# Substitutions in a nanobody against a Collinsella helix-two turn-helix protein

The starting design was a nanobody (VHH) modelled against a mostly helical patch of its target, an integration host factor-like helix-two turn-helix domain-containing protein from Collinsella. All structures and outcomes here were computed predictions, not measurements.

Target sequence: MSLPFASSTDASTSHTRGAPEMIPNRTTDQRRKSLDKAATVRKERAIIRKDLKIGLMTFEQMLKLADAGCQAAASMRVKQAIGSMPGYGFAKTQQLMRDLHIADGKRVKGLGVRQRAALLEVFGC

Starting nanobody: QVQLVETGGGLVQAGGSLRLSCATSGFISSFYVMGWYRQAPGKERELVASISILGGTNYADSVKGRFTISRDNAKNTISLEMNSLKPDDTAVYYCNIVLANSREPDNWGQGTQVTVSS

A model of the two together, with the target as the first chain:
């Protein structure tokens, strides 16, 4: 149910109506939870991108994260994932996207079976 | 090789609750994503809930609001709290993990049976 964050609202004034214990506005709590979730996803995506770049994570392992429900991996733009691989700058990434017929805005979760297989062939797993 | 042992299943009436636990032999703080899956007879295994490295969670639509995944790094366990259980939740439940630098093949434990009677 609703959230324990009443104290996150202003404690600035005592002359407001003496409503004794204002419970948090559900809309405000829902917005904060959404922002926290987005921030977590953004931070996790940064970790994944770094680990792809330094070779700690393979492209295949990143796909496994997406399949296992990791939203940072699943929601990543394919262009961003490819561009995180060693040796892939902007031009090389764009060329690979064109060669594999992957739409510019495609996310990892939207990759088709053939596109996944082609990417794994390129990166050698 | 990481070992996974699921416990906590059983027979429960519809509307009841169960808490599943997954003990791992590896440190769960080193896993990228950990998840609970289920497989009913004659069906494919499906993802139920996952928790990723910084605590991001994801749930199948069919369990959203009823199931909660959590982890306890001190006990090296991952849990699934299941509330408002329905007969359609009847399945064998498995945990699984994805490591960043592991070359080990996917391994699955025996799972734990959950049976929800109407």
């Amino acid at each position: 149910m609703s959230l324990p964050f009443a104290s996150s609202t202003d404690a600035s004034t005592s002359h407001t109506r003496g409503a004794p214990e204002m419970i948090p506005n559900r809309t405000t709590d829902q917005r904060r939870k959404s922002l926290d979730k987005a921030a977590t996803v953004r931070k996790e995506r940064a970790i994944i991108r770094k680990d792809l770049k330094i070779g700690l994570m393979t492209f295949e392992q990143m796909l496994k994260l997406a399949d296992a429900g990791c939203q940072a991996a699943a929601s990543m733009r394919v262009k961003q994932a490819i561009g995180s691989m060693p040796g892939y700058g902007f031009a090389k990434t764009q060329q690979l996207m064109r060669d594999l017929h992957i739409a510019d805005g495609k996310r990892v979760k939207g990759l088709g079976v053939r596109q996944r297989a082609a990417l794994l062939e390129v990166f050698g797993c | 090789q990481v070992q996974l042992v699921e416990t906590g299943g059983g027979l429960v009436q519809a509307g009841g609750s169960l808490r599943l636990s997954c003990a791992t032999s590896g440190f769960i703080s080193s896993f990228y994503v950990m998840g609970w899956y289920r497989q009913a007879p004659g069906k494919e295994r499906e993802l139920v809930a996952s928790i990723s490295i910084l605590g991001g969670t994801n749930y199948a639509d069919s369990v959203k609001g009823r199931f909660t995944i959590s982890r306890d790094n001190a006990k090296n366990t991952i849990s699934l709290e299941m509330n408002s259980l329905k007969p359609d939740d009847t399945a064998v439940y498995y945990c699984n993990i994805v490591l960043a630098n592991s070359r080990e093949p996917d391994n699955w434990g025996q799972g734990t049976q959950v049976t929800v009677s109407s």

Numbering runs sequentially along each chain and follows no antibody scheme. In the binder's CDR1, Tyr32 hydrogen-bonded to target Asp51, and Val33 rested on target Leu65 and Cys70. In CDR2, Ser52 and the backbones of Leu54 and Gly56 all bonded to target Glu44, while Ser50 and Asn58 met the target loop around Gly69. CDR3 lay across target Leu56, Gln61 and Leu65, and framework Leu47 touched target Ala68.

Each step was made on the best design so far, the incumbent, and compared with it.

## Step 1: Asn58Ile

Binder Asn58, which leaned on target Gln71, became isoleucine. The modelled interface deteriorated sharply, and the starting design stayed. The variant could not be placed reliably on the target, so its contacts offered no explanation.

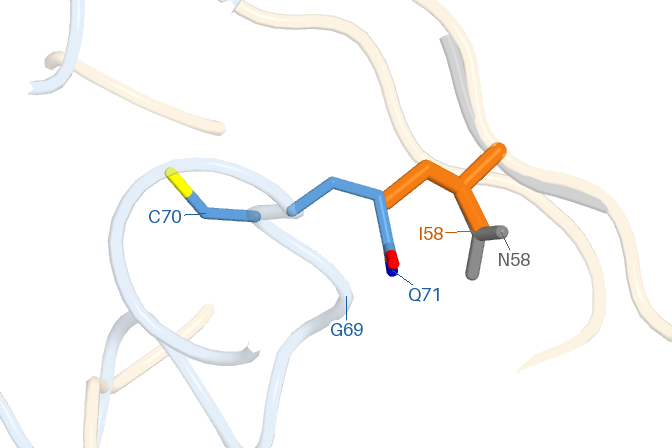
Asn58Ile laid onto the earlier pose near target Gly69, Cys70 and Gln71, with the old side chain gray, the new one orange and target residues blue. These views use one predicted model apiece and draw its polar contacts as dashes; the discussion ignores those that don't recur across predictions.

## Step 2: Ala100Asp

In CDR3, aspartate replaced Ala100, whose backbone bonded to target Gln61. This brought a large deterioration and was discarded. No trustworthy pose emerged, but a charged group may have been costly where the loop approached the target helix so closely.

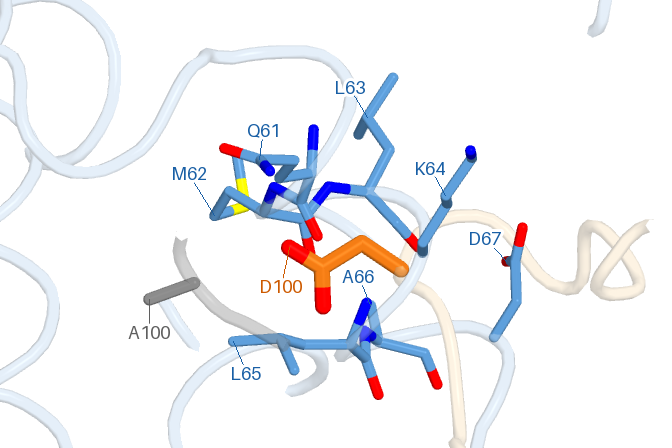
Ala100Asp laid onto the earlier pose beside target residues Gln61 through Asp67.

## Step 3: Ser52Thr and Leu99Ala

Binder Ser52, hydrogen-bonded to target Glu44, became threonine, while binder Leu99, which only grazed target Gln61, became alanine. The modelled interface improved, and both substitutions entered the incumbent.

Thr52 kept the bond and also packed against target Glu44 and Cys70, and the backbone of Ala99 bonded to target Gln61. Binder Asn58 moved from target Gln71 to Gly69, and binder Gly56 lost its bond. Threonine adds a methyl while retaining the hydroxyl, which plausibly suited this partly polar site, but neither substitution was tested alone.

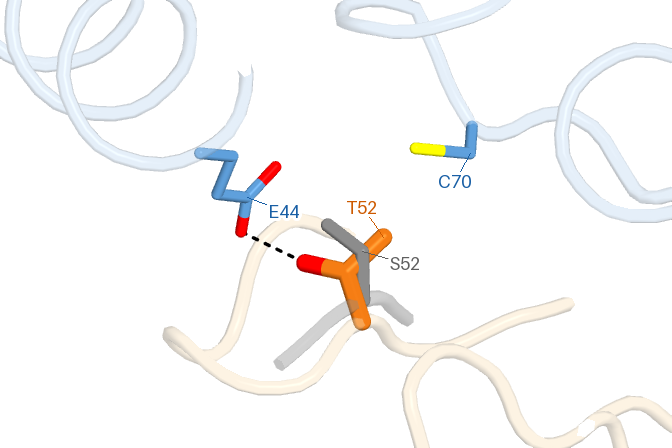
Ser52Thr with target Glu44 and Cys70.

## Step 4: Ser102Pro

Proline replaced CDR3 Ser102, whose backbone bonded to target Gln61. The modelled interface held level, so the incumbent stood. In a shifted pose, Pro102 touched target Glu60 without making the old bond, and binder Ala99 took over from Val98 against target Lys64 and Leu65. The gains may have offset the losses.

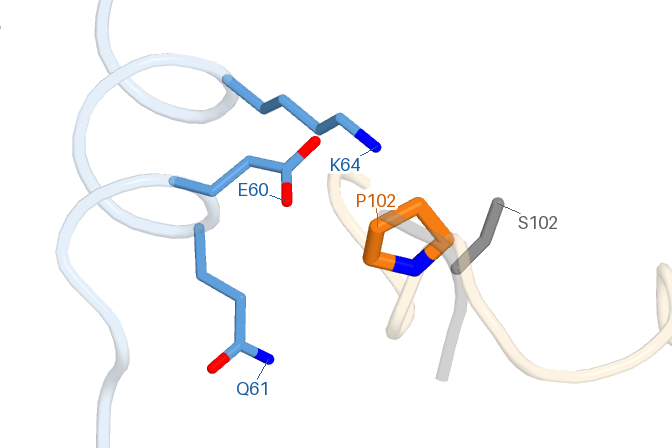
Ser102Pro with target Glu60, Gln61 and Lys64.

## Step 5: Tyr32Ser and Asn58Pro

Binder Tyr32, which bonded to target Asp51 and lay against Met57 and Leu65, became serine. Binder Asn58, resting on target Gly69, became proline. The modelled interface deteriorated severely, and the pair was dropped.

Ser32 made no lasting contact, and Pro58 only brushed target Gly69. Serine was probably too short to reach tyrosine's partners, and proline may have strained the backbone, but their effects could not be separated.

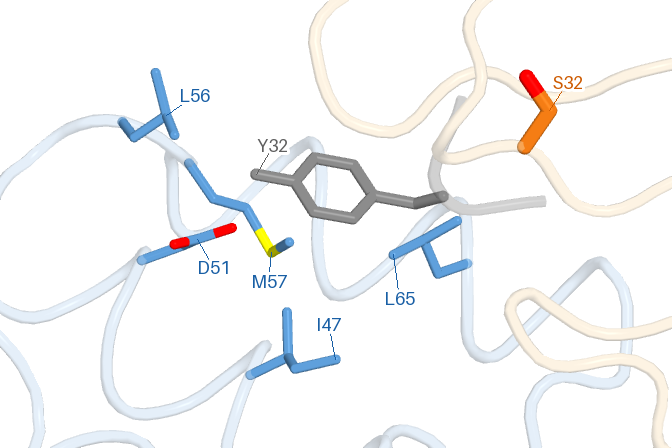
Tyr32Ser with target Asp51, Met57, Leu65 and nearby residues.

## Step 6: Leu54Phe and Glu104Asp

Phenylalanine replaced CDR2 Leu54, which touched target Lys43, Glu44 and Ile47. Aspartate replaced CDR3 Glu104, which scarcely reached target Lys64. The result was essentially a tie, and neither was kept.

The pose moved, setting Phe54 against target Glu44, Ile47, Ile48 and Cys70, while Asp104 had no stable partner. Binder positions 52 and 54 lost their hydrogen bonds to target Glu44, perhaps cancelling any benefit from the ring.

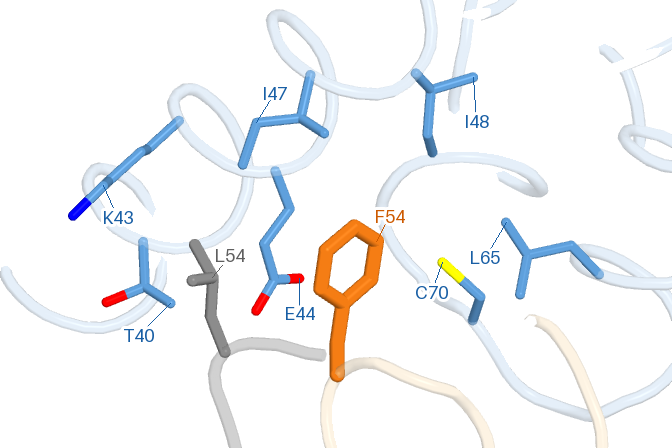
Leu54Phe with target residues including Glu44, Ile47, Ile48 and Cys70.

## Step 7: Glu104Leu

Binder Glu104, in marginal contact with target Lys64, became leucine. The modelled interface was little changed, and glutamate stayed. Leu104 found no consistent partner, and binder Ser102 lost its backbone bond to target Gln61. Despite the nearby lysine, the negative charge had apparently contributed little.

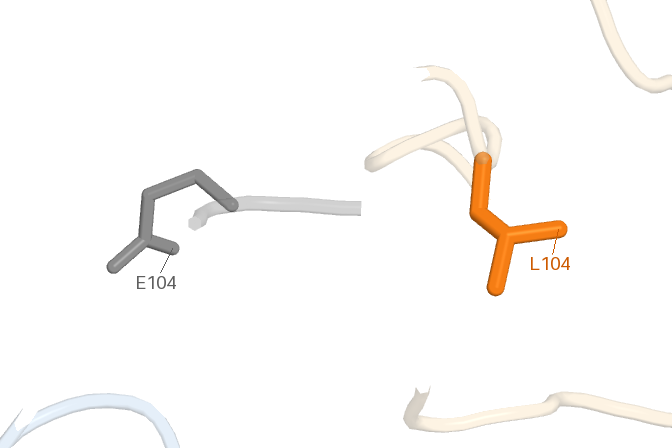
Glu104Leu, with the old binder laid onto the new pose and no target residue close enough to draw.

## Step 8: Tyr32Pro

Proline took the place of binder Tyr32, whose partners were target Asp51, Met57 and Leu65. The modelled interface deteriorated, so tyrosine was retained. Pro32 did not engage the target, and the pose shifted to bring binder Phe31 onto target Glu44, Ile47 and Ile48. That packing seemingly fell short of replacing the lost contacts.

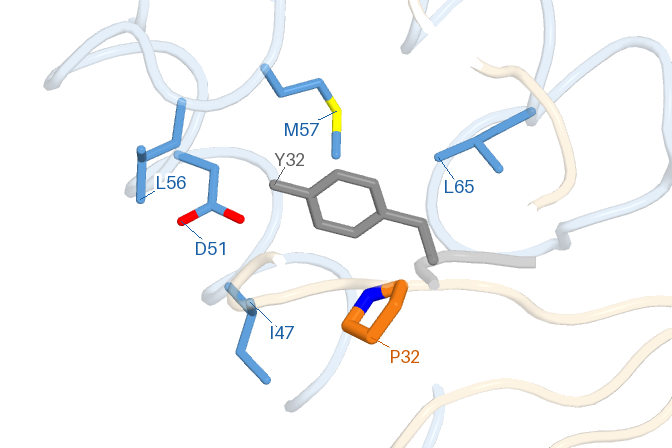
Tyr32Pro with target Asp51, Met57, Leu65 and nearby residues.

## Step 9: Tyr32Val

The same tyrosine, spanning target Asp51, Met57 and Leu65, became valine. Deterioration followed, and the incumbent remained. Val32 held no steady contact, while binder Phe31 settled on target Glu44, Leu65 and Cys70 in an altered pose. Like serine and proline, valine probably lacked the reach that this incumbent's pose called for.

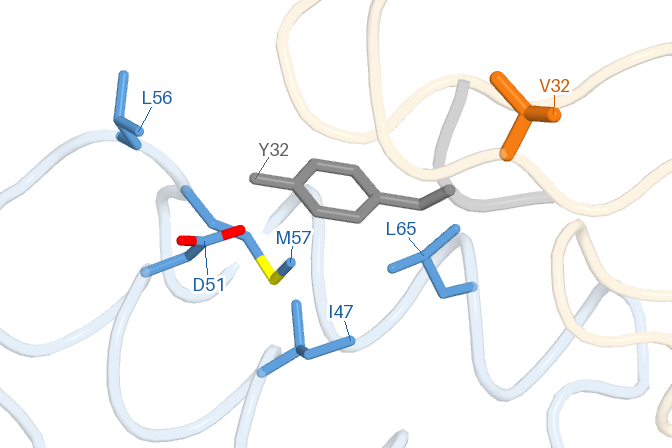
Tyr32Val with target Ile47, Asp51, Leu56, Met57 and Leu65.

## Step 10: Asn58Tyr

Binder Asn58, against target Gly69, was exchanged for tyrosine. This improved the modelled interface and was carried forward. Tyr58 touched the same glycine, so no new partner explained the gain. Glycine leaves the backbone exposed, and a flat ring may have covered it well, as branched isoleucine perhaps could not in the starting design.

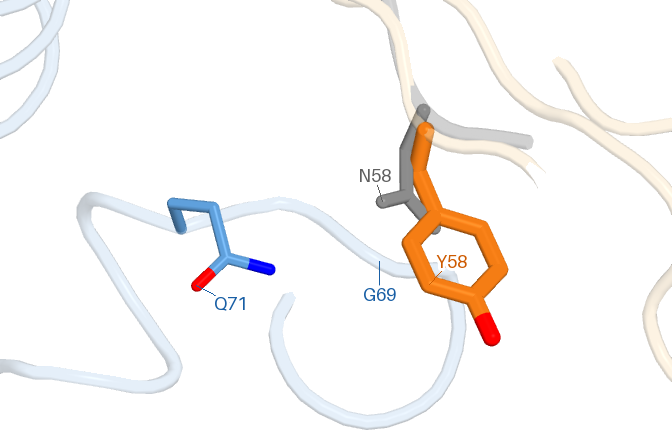
Asn58Tyr with target Gly69 and Gln71.

## Step 11: Gly55Leu

CDR2 Gly55, which just brushed target Glu44, became leucine. The modelled interface deteriorated, and glycine was kept. Leu55 made the same faint contact, leaving the result unexplained by packing. Glycine permits backbone angles unfavorable to other residues, which this turn may have needed.

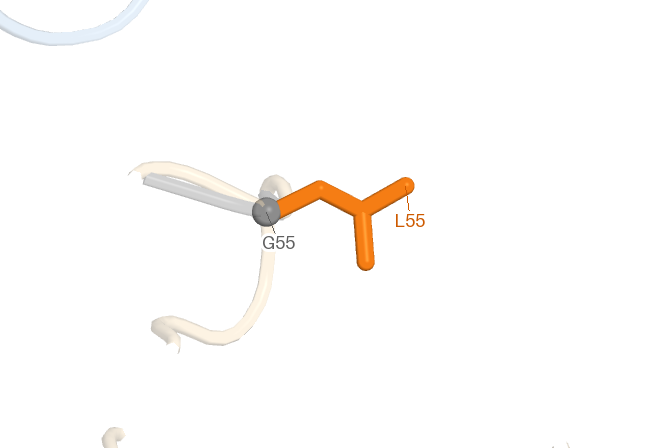
Gly55Leu, with no target residue near enough to draw.

## Step 12: Ile53Glu

Glutamate replaced CDR2 Ile53, which had only a glancing contact with target Glu44. The modelled interface improved, giving a new incumbent.

Glu53 itself made no persistent contact, but the pose changed. Binder Phe31 came onto target Glu44, Ile47 and Cys70, while binder Tyr32 left target Asp51, Met57 and Leu65. The benefit was therefore probably indirect, arising from how the loops sat.

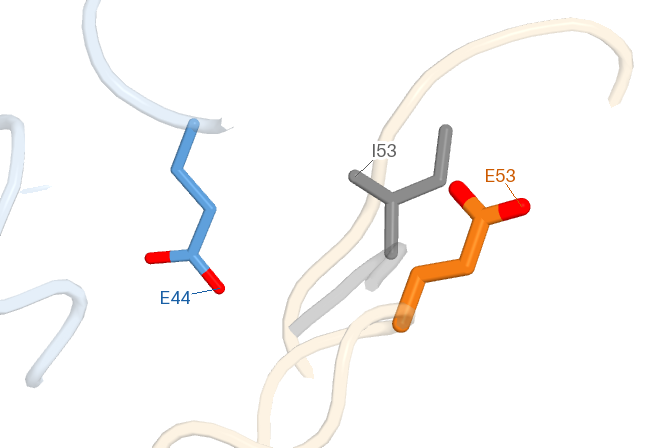
Ile53Glu with target Glu44.

## Step 13: Leu54Ile

Binder Leu54, now against target Lys43 and Glu44, became isoleucine. With no appreciable change in the modelled interface, leucine stayed. Ile54 kept both partners and added target Thr40, and binder Gly56 regained its backbone bond to target Glu44. The position seemed to tolerate different hydrophobic shapes, and added contacts did not guarantee improvement.

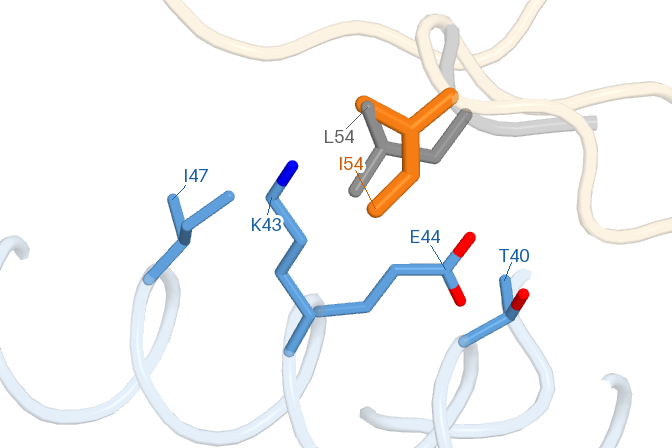
Leu54Ile with target Thr40, Lys43, Glu44 and Ile47.

## Step 14: Ser50Ile and Val98Phe

Binder Ser50, hydrogen-bonded to the backbone of target Ala68, became isoleucine. Binder Val98, nestled against target Lys64, Leu65 and Ala68, became phenylalanine. The modelled interface deteriorated greatly, and both were rejected.

In the displaced pose, Ile50 touched target Gly69 and Phe98 retained only target Ala68, which binder Val33 and Leu47 no longer reached. Extra bulk may have pried apart a close fit, and isoleucine had no hydroxyl to offer, though either substitution could have dominated.

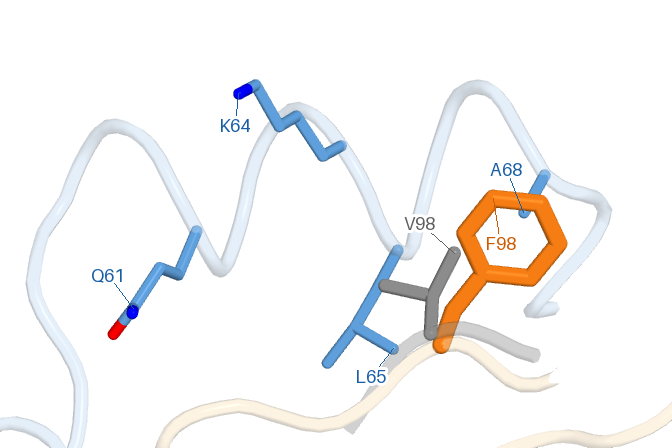
Val98Phe with target Gln61, Lys64, Leu65 and Ala68.

## Step 15: Tyr32Pro and Tyr58Asp

Binder Tyr32, by now without a stable partner, became proline, and binder Tyr58, on target Gly69, became aspartate. A steep deterioration left the incumbent in place.

Pro32 remained unengaged and Asp58 still touched target Gly69, but the pose shifted. Binder Ser50 lost its bond to target Ala68, and CDR3 lost contacts with target Leu56. Proline may have reshaped CDR1, or aspartate may have sat poorly near backbone carbonyls; the pair could not distinguish these.

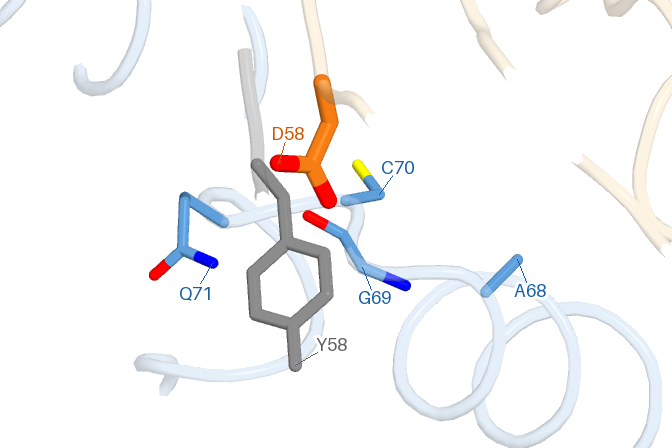
Tyr58Asp with target Ala68, Gly69, Cys70 and Gln71.

## Step 16: Tyr58Asn

Binder Tyr58, lying on target Gly69, was returned to asparagine. The modelled interface came out about even, and tyrosine was retained. As the pose adjusted, Asn58 hydrogen-bonded to target Gln71, and binder Ser50 bonded to the backbone of target Gly69. These polar contacts may have compensated for the ring, whose earlier advantage apparently depended on the surrounding design.

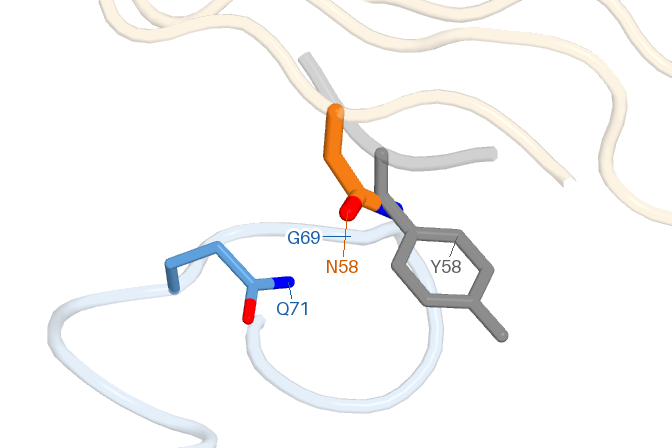
Tyr58Asn with target Gly69 and Gln71.

## The design with Ser52Thr, Ile53Glu, Asn58Tyr and Leu99Ala

The best design overall was the incumbent from step 12. Its modelled interface was confidently predicted and greatly improved over the start.

Final nanobody: QVQLVETGGGLVQAGGSLRLSCATSGFISSFYVMGWYRQAPGKERELVASITELGGTYYADSVKGRFTISRDNAKNTISLEMNSLKPDDTAVYYCNIVAANSREPDNWGQGTQVTVSS

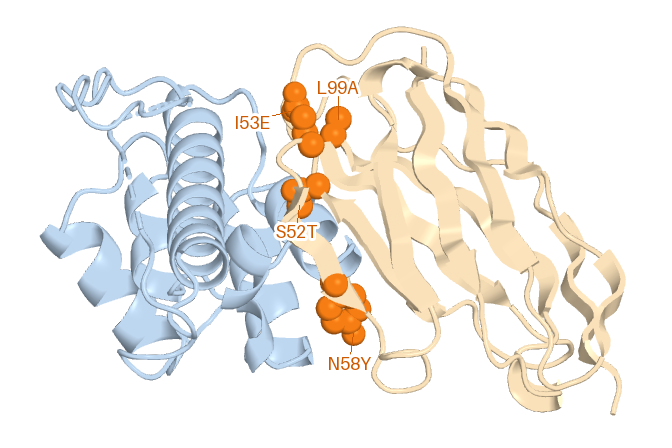
The whole final complex, with the target pale blue, the binder pale orange and the side chains that differ from the start as orange spheres.

## What this target wants from a binder

The predictions favored compact side chains against target Leu65, Ala68 and Cys70. Binder Val33 and Val98 packed there, helped by framework Leu47, and Ser50 supplied a small hydroxyl for the target backbone. Around target Glu44, the favored design combined Thr52's hydroxyl and methyl, Phe31's ring and a hydrophobic residue at binder position 54. Glu53 appeared to help indirectly, and either tyrosine or asparagine served at position 58 in the final setting.

In CDR3, the backbone of Ala99 bonded to target Gln61, and Asn101 and Ser102 held target Leu56. Binder Asp106, never varied, bonded to target Gln61 and formed a salt bridge with Lys64.

The predictions argued against isoleucine at binder position 58, aspartate at 100, leucine in place of Gly55, and smaller residues at 32 while its tyrosine engaged the target. They also disfavored enlarging positions 50 and 98 together, and combining Tyr32Pro with Tyr58Asp.